# An antibody Fv against V-type ATP synthase subunit F

Target, bacterial V-type ATP synthase subunit F: MHHKIAIIGPKDAVLGFKALGLEAHSALDKDQAIETLQKLAKKTIGEEGFEKPAYAIIFIVEDLAMQIPADDYKKVSAAVMPAIVPIPGPKGTTGFGLKRISKIVEQAVGSDILGDK

Starting Fv: VH: EVQLQESGPSLVKPSQTLSLTCSVTGDSVTDGSWSWIRKFPGNKLEYMGYININGSTNYHPSLKSRISITRDTSKNQYYLQLNSVTTEDTATYYCARKYGGYWGQGTSVTVSS VL: DIVLTQSPATLSVTPGDSVSLSCRASQSVSNSLHWYQQKSHESPRLLIKYASTLESGIPSRFSGSGSGTDFTLSINSVETEDFGMYFCQQNSQYPDTFGGGTKLEIK

Predicted complex (target, then binder):
């Protein structure tokens, strides 16, 4: 059983992660971001009565995460899994943002799931 | 297109429970977050609370002891229950999708002996 | 709670006039400020989301501006169907709150 990893953010911040095996979800504003986050966080895998979360980690671009009402964010992030991890948005080129996100993922899961780093 | 329709009594006696139903079409009640909002005489609007996609609820602090918002996926409906009403609960009640700007037409509720 | 103060309370205009409606927040709501129109016997209708983004299907004569604490809804060349109530709403911090409204009425 393999949990997925998702990333939520503006299209230019998230699209490159599809090539690296992450499930990329575009969100342009906090409404799209919180609804997507809530849908992914409740999604399960496995047999009836023994369901587990579908995602181990859901990354969300910090600019969108900061706009989500604190009570809503607290409720969706209360469980240990999926872990809801805010990440910095891209600062110009998406390549620089990808390296920062890869480092965060490596730290969060203790292994390099995006490559040999 | 998302459509919402409120239904329930137009008159409720003080100390009773107000129960309203919102019927949703054009979306699944499990695919959105759903709100109850009321407009008092004099045009003051109050956001009463909502039920999230994941089923959790958030209520206005002043109503928290007597409000309940629930949903029924098989009927594609969600509900407001407001206990121990007083004349100060007289208002037009709206159901609304929390995101996207979709509101019902509103239902007028008078609390009176 | 974040208090939203709308002004003026009533605005009397002739069709063709251009108008601006003000909404001031008691603390910063960043861009999480939205504008609704409510005509008599109708449900509220979302016009502008996130301070300045025009909702799909809303005429381009409507526009929004501002951030932080001071927000403006502008209507270029008011049409007869525009008369009614206008509310601002913030969803930056729960509980969501609404302004007291501005009534746009025919002169």

The site is polar and rich in charge. Target K30, D31, Q32, E35, Q38, K39, K42, D72 and K75 lie in helices, and L28, D29 and P69 in loops. In the starting design, the heavy-chain CDRs reach from target D31 to K42 and across to D72 and K75, while the light chain meets target D29 to D31. Numbering is sequential along each chain, with no antibody scheme applied.

All structures and outcomes here come from computation, not experiment. Each variant is built on and compared with the current lead, initially the starting design.

## Heavy D31->E/I53->Y

Introducing heavy D31->E/I53->Y greatly decreases predicted affinity. In the lead, heavy D31 of CDR-H1 grazes target K39, and heavy I53 of CDR-H2 nestles against target E35, Q38, K39 and K42. The variant cannot be placed reliably. Tyrosine may be too large there, but the substitutions are not separated.

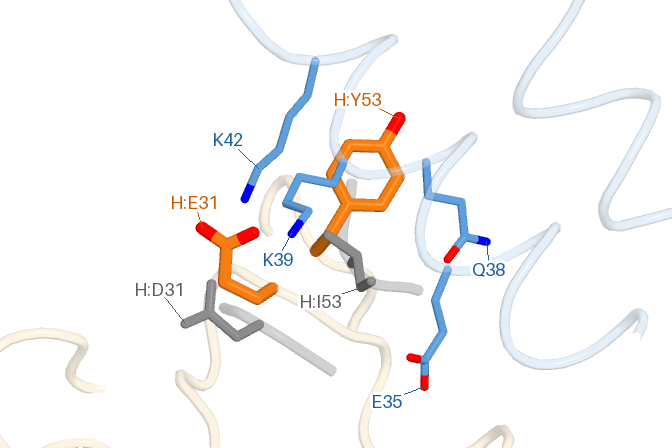
Heavy D31->E/I53->Y near target E35, Q38, K39 and K42, with old side chains gray, new ones orange and target residues blue. Dashes in these pictures mark polar contacts in a single prediction; the text counts only contacts that most of the models share.

## Heavy S56->R

Heavy S56->R is expected to make a much worse binder. The CDR-H2 serine rests against target K75, and with arginine no dependable pose emerges. A long, positive side chain beside a lysine plausibly brings both crowding and repulsion.

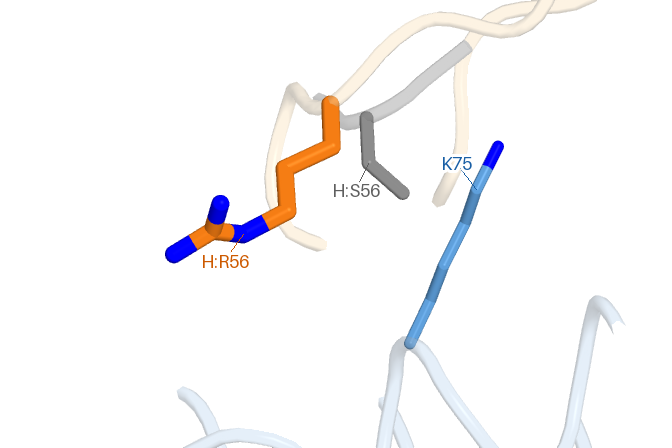
Heavy S56->R beside target K75.

## Heavy Y50->N/light S32->N

The binder with heavy Y50->N/light S32->N is a stronger predicted hit and becomes the current lead. Heavy position 50, in CDR-H2, gives up its packing and hydrogen bond with target D72. In CDR-L1, light N32 lies against target K30, which serine only brushed. Heavy N52 also loses its hydrogen bond to target Q38, and light Y50 its packing with target D31. With so much lost, the contacts do not readily explain the gain.

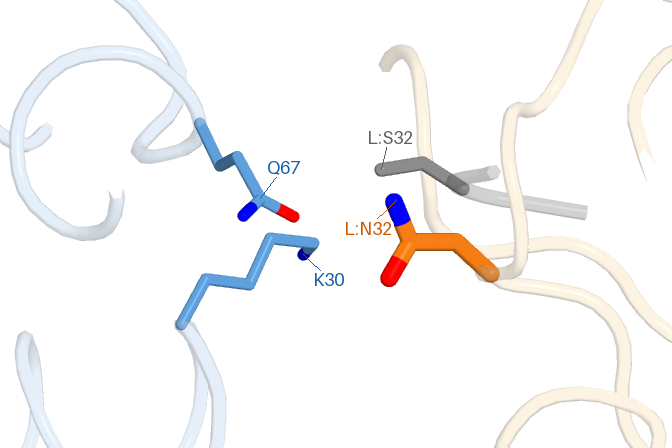
Light S32->N near target K30 and Q67.

## Heavy S33->T

In the heavy S33->T variant, modelled recognition of the target is far poorer. Both residues make only glancing contact with target E35 and Q38. Threonine's extra methyl group might disturb CDR-H1, but the contacts show no cause.

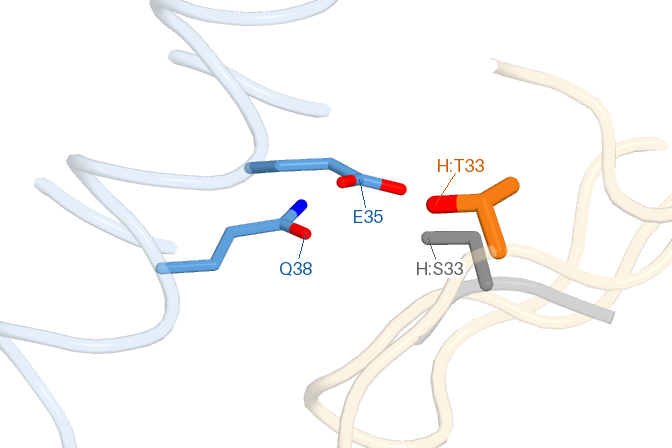
Heavy S33->T near target E35 and Q38.

## Heavy D31->Y/R97->H

Introducing heavy D31->Y/R97->H sharply lowers predicted affinity. Heavy R97 of CDR-H3 forms a salt bridge with target E35, which the shorter, mostly neutral histidine scarcely reaches. Heavy Y31 skims target E35 and K39, and removes a negative charge near target K39 and K42. Heavy I53 loses its packing with target K42, although heavy N54 and light Y94 gain some elsewhere. Poorer charge matching at either substituted position could contribute.

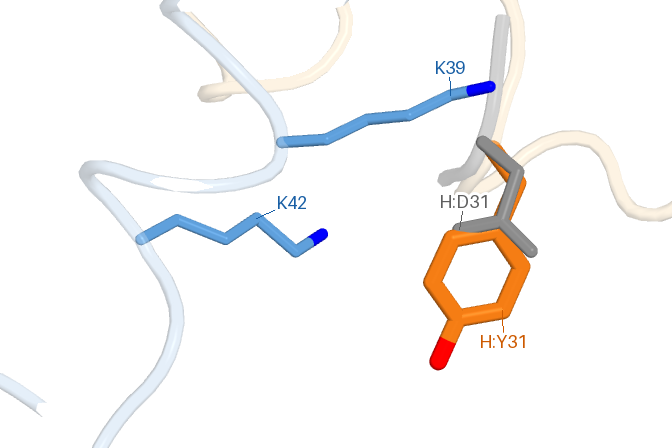
Heavy D31->Y near target K39 and K42.

## Heavy N54->Y/light N32->D

Heavy N54->Y/light N32->D probably makes a much worse binder, according to the prediction. In the lead, heavy N54 of CDR-H2 lies loosely by target Q38, K75 and V76, and light N32 meets target K30. The variant has no trustworthy pose. Aspartate would seem to suit a lysine, so tyrosine's bulk is a suspect, though neither is tested alone.

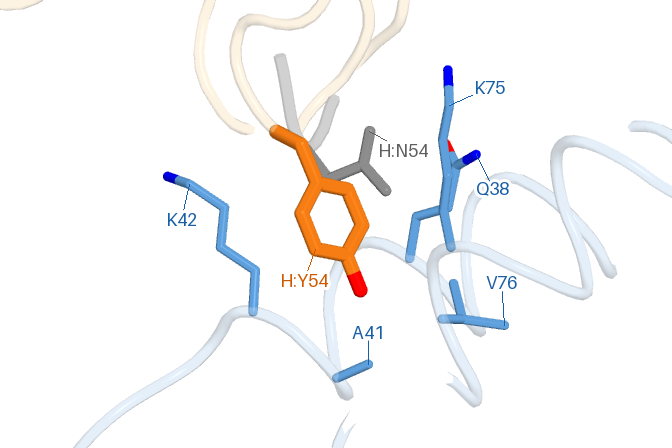
Heavy N54->Y near target Q38, A41, K42, K75 and V76.

## Heavy Y99->I

The binder with heavy Y99->I is predicted to be a stronger hit, and the substitution is carried forward. In CDR-H3, tyrosine lies against target D31 and I34, whereas isoleucine lies against target D31 and E35. Heavy N54 gains packing with target Q38, and light Y94 with target P69. A compact aliphatic group may fit the helix better than a ring and let neighboring loops settle.

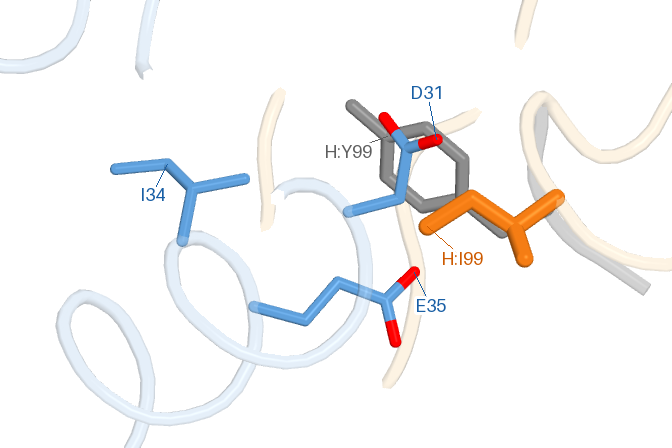
Heavy Y99->I near target D31, I34 and E35.

## Heavy N54->H/light Y94->M

In the heavy N54->H/light Y94->M variant, computed recognition is much poorer. The lead sets heavy N54 against target Q38, while light Y94 of CDR-L3 contacts target P69 and hydrogen-bonds to D72. Methionine cannot supply that bond, and histidine again puts a ring at heavy position 54. Either could matter, as the variant cannot be positioned with confidence.

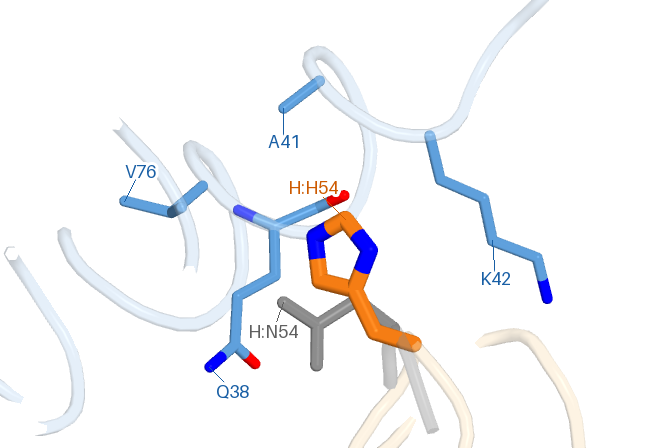
Heavy N54->H near target Q38, A41, K42 and V76.

## Heavy N54->A/N58->Y

Introducing heavy N54->A/N58->Y increases predicted affinity, giving a new lead. Heavy A54 makes only faint contact where asparagine pressed against target Q38. Also in CDR-H2, heavy N58 hydrogen-bonded to target D72 and K75; tyrosine keeps the bond to D72 and adds packing against P69 and D72. Such a ring is well suited to a proline surface.

CDR-H1 gains as well: heavy T30 adds a hydrogen bond and heavy D31 a salt bridge to target K42, and heavy S33 makes a backbone hydrogen bond with target E35. These appear to outweigh the lost contacts of heavy N52 with target Q38, heavy I53's backbone bond with target K42 and heavy T57's with target K75. The credit belongs to the pair.

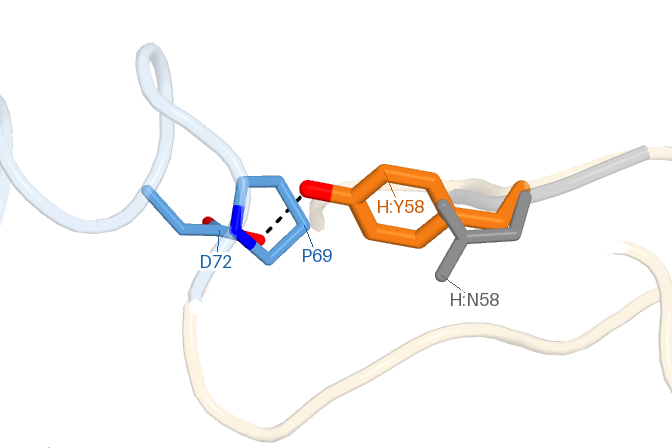
Heavy N58->Y near target P69 and D72, with the old binder laid onto the new pose.

## Heavy N52->D

Heavy N52->D is expected to make a worse binder. The CDR-H2 asparagine hydrogen-bonds to target D72, whereas aspartate sets a like charge beside it and bonds to target Q38 instead. The pose shifts, gaining contacts with target K30 and K75 but losing those recently acquired by CDR-H1. Repulsion from target D72 is a likely cause.

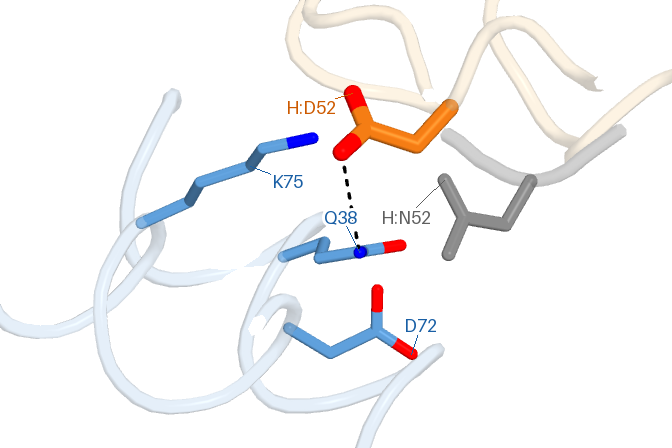
Heavy N52->D near target Q38, D72 and K75.

## Heavy I53->L/I99->F

The binder with heavy I53->L/I99->F is a far weaker predicted hit. Heavy L53 keeps isoleucine's contacts with target E35, Q38 and K39 but no longer rests against K42. Heavy F99 meets target D31, Q32 and E35, just as isoleucine does. The contact changes are small for so large a drop, so side-chain shape may matter.

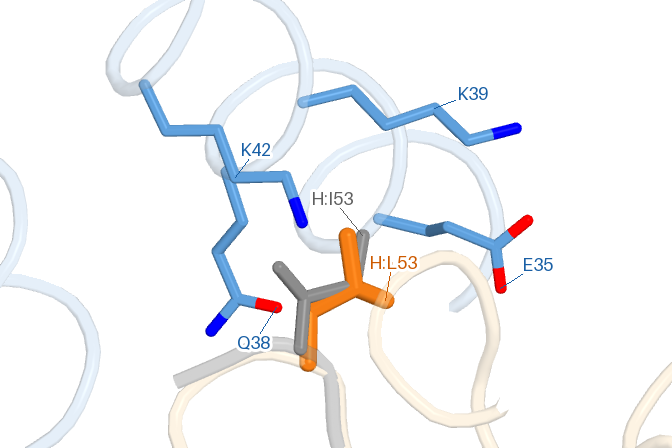
Heavy I53->L near target E35, Q38, K39 and K42.

## Heavy A54->N/I99->Y

In the heavy A54->N/I99->Y variant, predicted recognition is far poorer. Both positions revert to their starting residues: heavy N54 returns to target Q38, and heavy Y99 trades target Q32 for I34. The pose shifts, and CDR-H2 gains contacts with target Q38 and K75 while CDR-H1 loses bonds to target E35 and K42. Heavy Y58 remains, so it evidently cannot hold the lead's pose by itself.

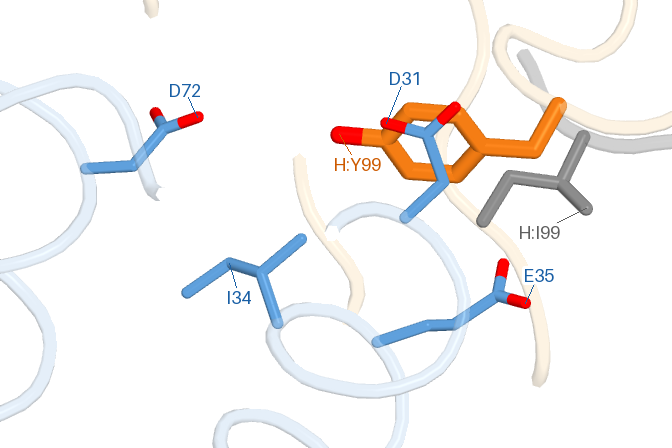
Heavy I99->Y near target D31, I34, E35 and D72, with the old binder laid onto the new pose.

## Heavy K98->N

Introducing heavy K98->N decreases predicted affinity. The CDR-H3 lysine lies along target D31 and forms a salt bridge with it, while the short, neutral asparagine hardly makes contact. Heavy Y58 loses its hold on target P69 and D72, and heavy T30 a bond to target K42. New contacts, including a salt bridge from light D96 to target K30, do not compensate.

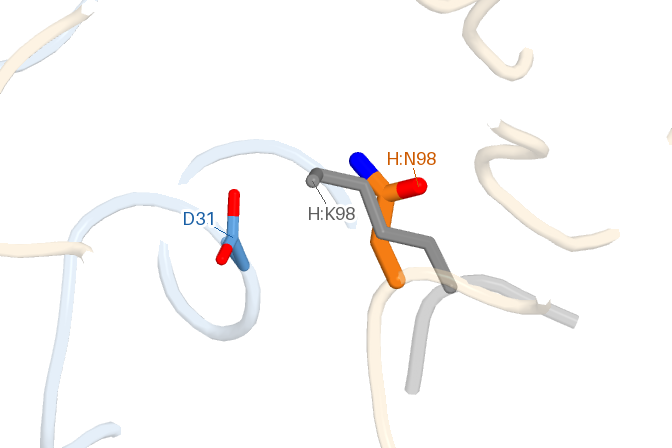
Heavy K98->N beside target D31.

## Heavy G32->N/A54->N

Heavy G32->N/A54->N is predicted to make a much worse binder, with no reliable pose. In the lead, heavy G32 of CDR-H1 just brushes target E35, and heavy A54 sits lightly by target Q38, D72 and K75. Both substitutions add bulk, and losing glycine may also restrict the loop's backbone. Their effects cannot be separated.

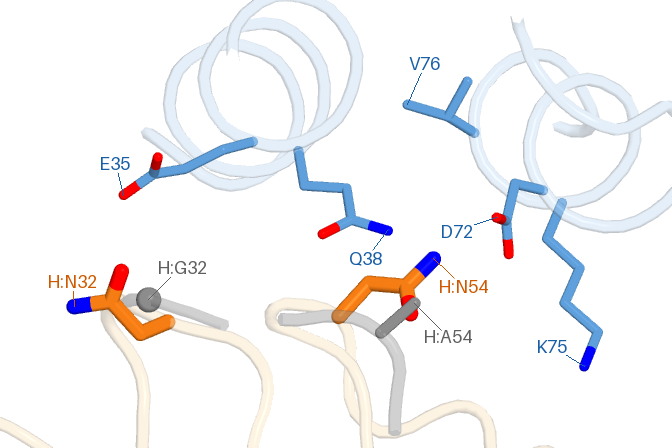
Heavy G32->N/A54->N near target E35, Q38, D72, K75 and V76.

## Heavy R97->V

The binder with heavy R97->V is a weaker predicted hit. Valine makes no lasting target contact, so the salt bridge to target E35 disappears. Hydrogen bonds from heavy T30 to target K42 and from heavy S56 to target K75 go too. Together with the earlier histidine variant, this suggests that the position needs arginine's reach and charge.

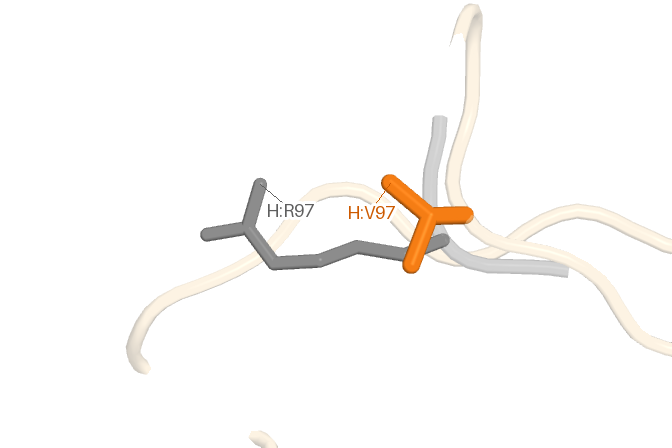
Heavy R97->V, with the old binder laid onto the new pose and no target residue close enough to draw.

## Heavy I99->F

In the heavy I99->F variant, modelled recognition is poorer. Both side chains contact target D31, Q32 and E35, so the contacts do not explain the loss, though it agrees with the earlier preference for isoleucine over tyrosine. The drop is smaller than with heavy I53->L/I99->F, implying that leucine carries a cost of its own.

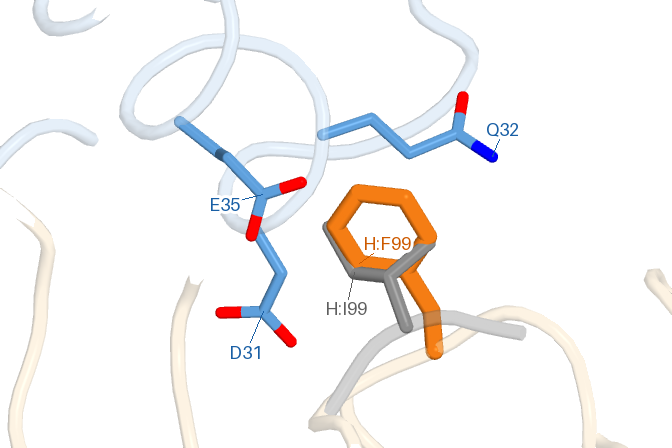
Heavy I99->F near target D31, Q32 and E35.

## Heavy D31->R/light N91->I

Introducing heavy D31->R/light N91->I greatly reduces predicted affinity and leaves the pose undetermined. Heavy D31 contacts target K39 and pairs with K42, so arginine would put positive charge beside lysines. Light N91 of CDR-L3 hydrogen-bonds to target D29 and D31, with a backbone bond to K30, and isoleucine's side chain cannot form such bonds. Either change could account for the loss.

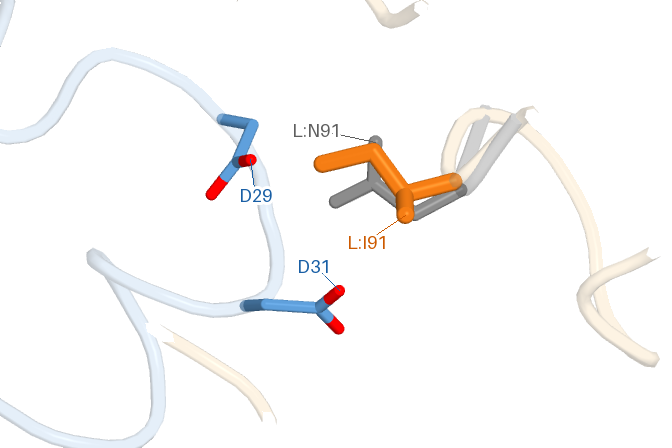
Light N91->I near target D29 and D31, with the variant laid onto the earlier design's pose.

## Heavy T30->E/N52->Y

Heavy T30->E/N52->Y is expected to make a worse binder. Heavy E30 keeps the backbone bond to target K42 but loses threonine's additional hydrogen bond, and forms no salt bridge. Heavy Y52 exchanges a hydrogen bond with target D72 for packing against I34 and D72. Heavy A54 engages target Q38, but heavy S56 loses its bond to target K75, heavy Y58 lets go of target P69 and D72, and heavy K98 nears the like charge of target K30. The new ring may displace its neighbors, although neither substitution is isolated.

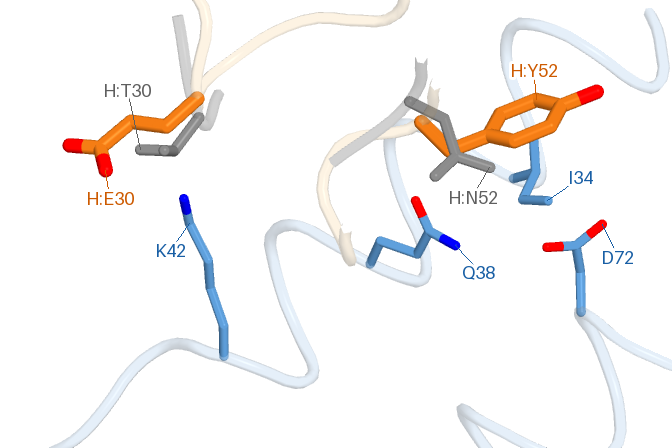
Heavy T30->E/N52->Y near target I34, Q38, K42 and D72.

## The final design

The best design overall combines heavy Y50->N/N54->A/N58->Y/Y99->I with light S32->N. It is predicted to bind far better than the starting Fv, and its interface is modelled with confidence.

Final Fv: VH: EVQLQESGPSLVKPSQTLSLTCSVTGDSVTDGSWSWIRKFPGNKLEYMGNINIAGSTYYHPSLKSRISITRDTSKNQYYLQLNSVTTEDTATYYCARKIGGYWGQGTSVTVSS VL: DIVLTQSPATLSVTPGDSVSLSCRASQSVSNNLHWYQQKSHESPRLLIKYASTLESGIPSRFSGSGSGTDFTLSINSVETEDFGMYFCQQNSQYPDTFGGGTKLEIK

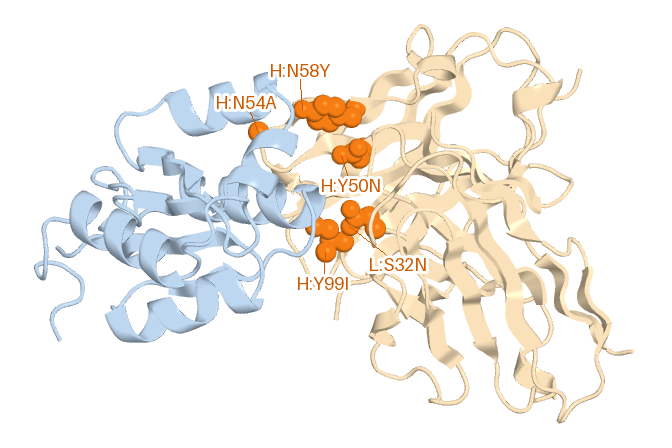
The final complex, with the target pale blue, the binder pale orange and side chains that differ from the start as orange spheres.

## What this target wants from a binder

The predictions favor charges matched along the target's helix: heavy K98 opposite target D31, heavy R97 opposite target E35 and, less directly tested, heavy D31 opposite target K42. Isoleucine is preferred at heavy 53 and 99, where it lies against the flanks of polar side chains.

Around target P69, D72 and K75, the favored arrangement pairs tyrosine at heavy 58 with alanine at heavy 54, and keeps the neutral hydrogen-bonding groups of heavy N52 and S56. Heavy T30 bonds to target K42, while light Y50 and N91 hold the region from target L28 to Q32.

The predictions argue against an acid at heavy 52, arginine at heavy 56, threonine at heavy 33, an aromatic ring at heavy 99, and removal of either CDR-H3 salt bridge. Larger residues at heavy 32 and 54 also look unfavorable, though that evidence comes only from paired substitutions.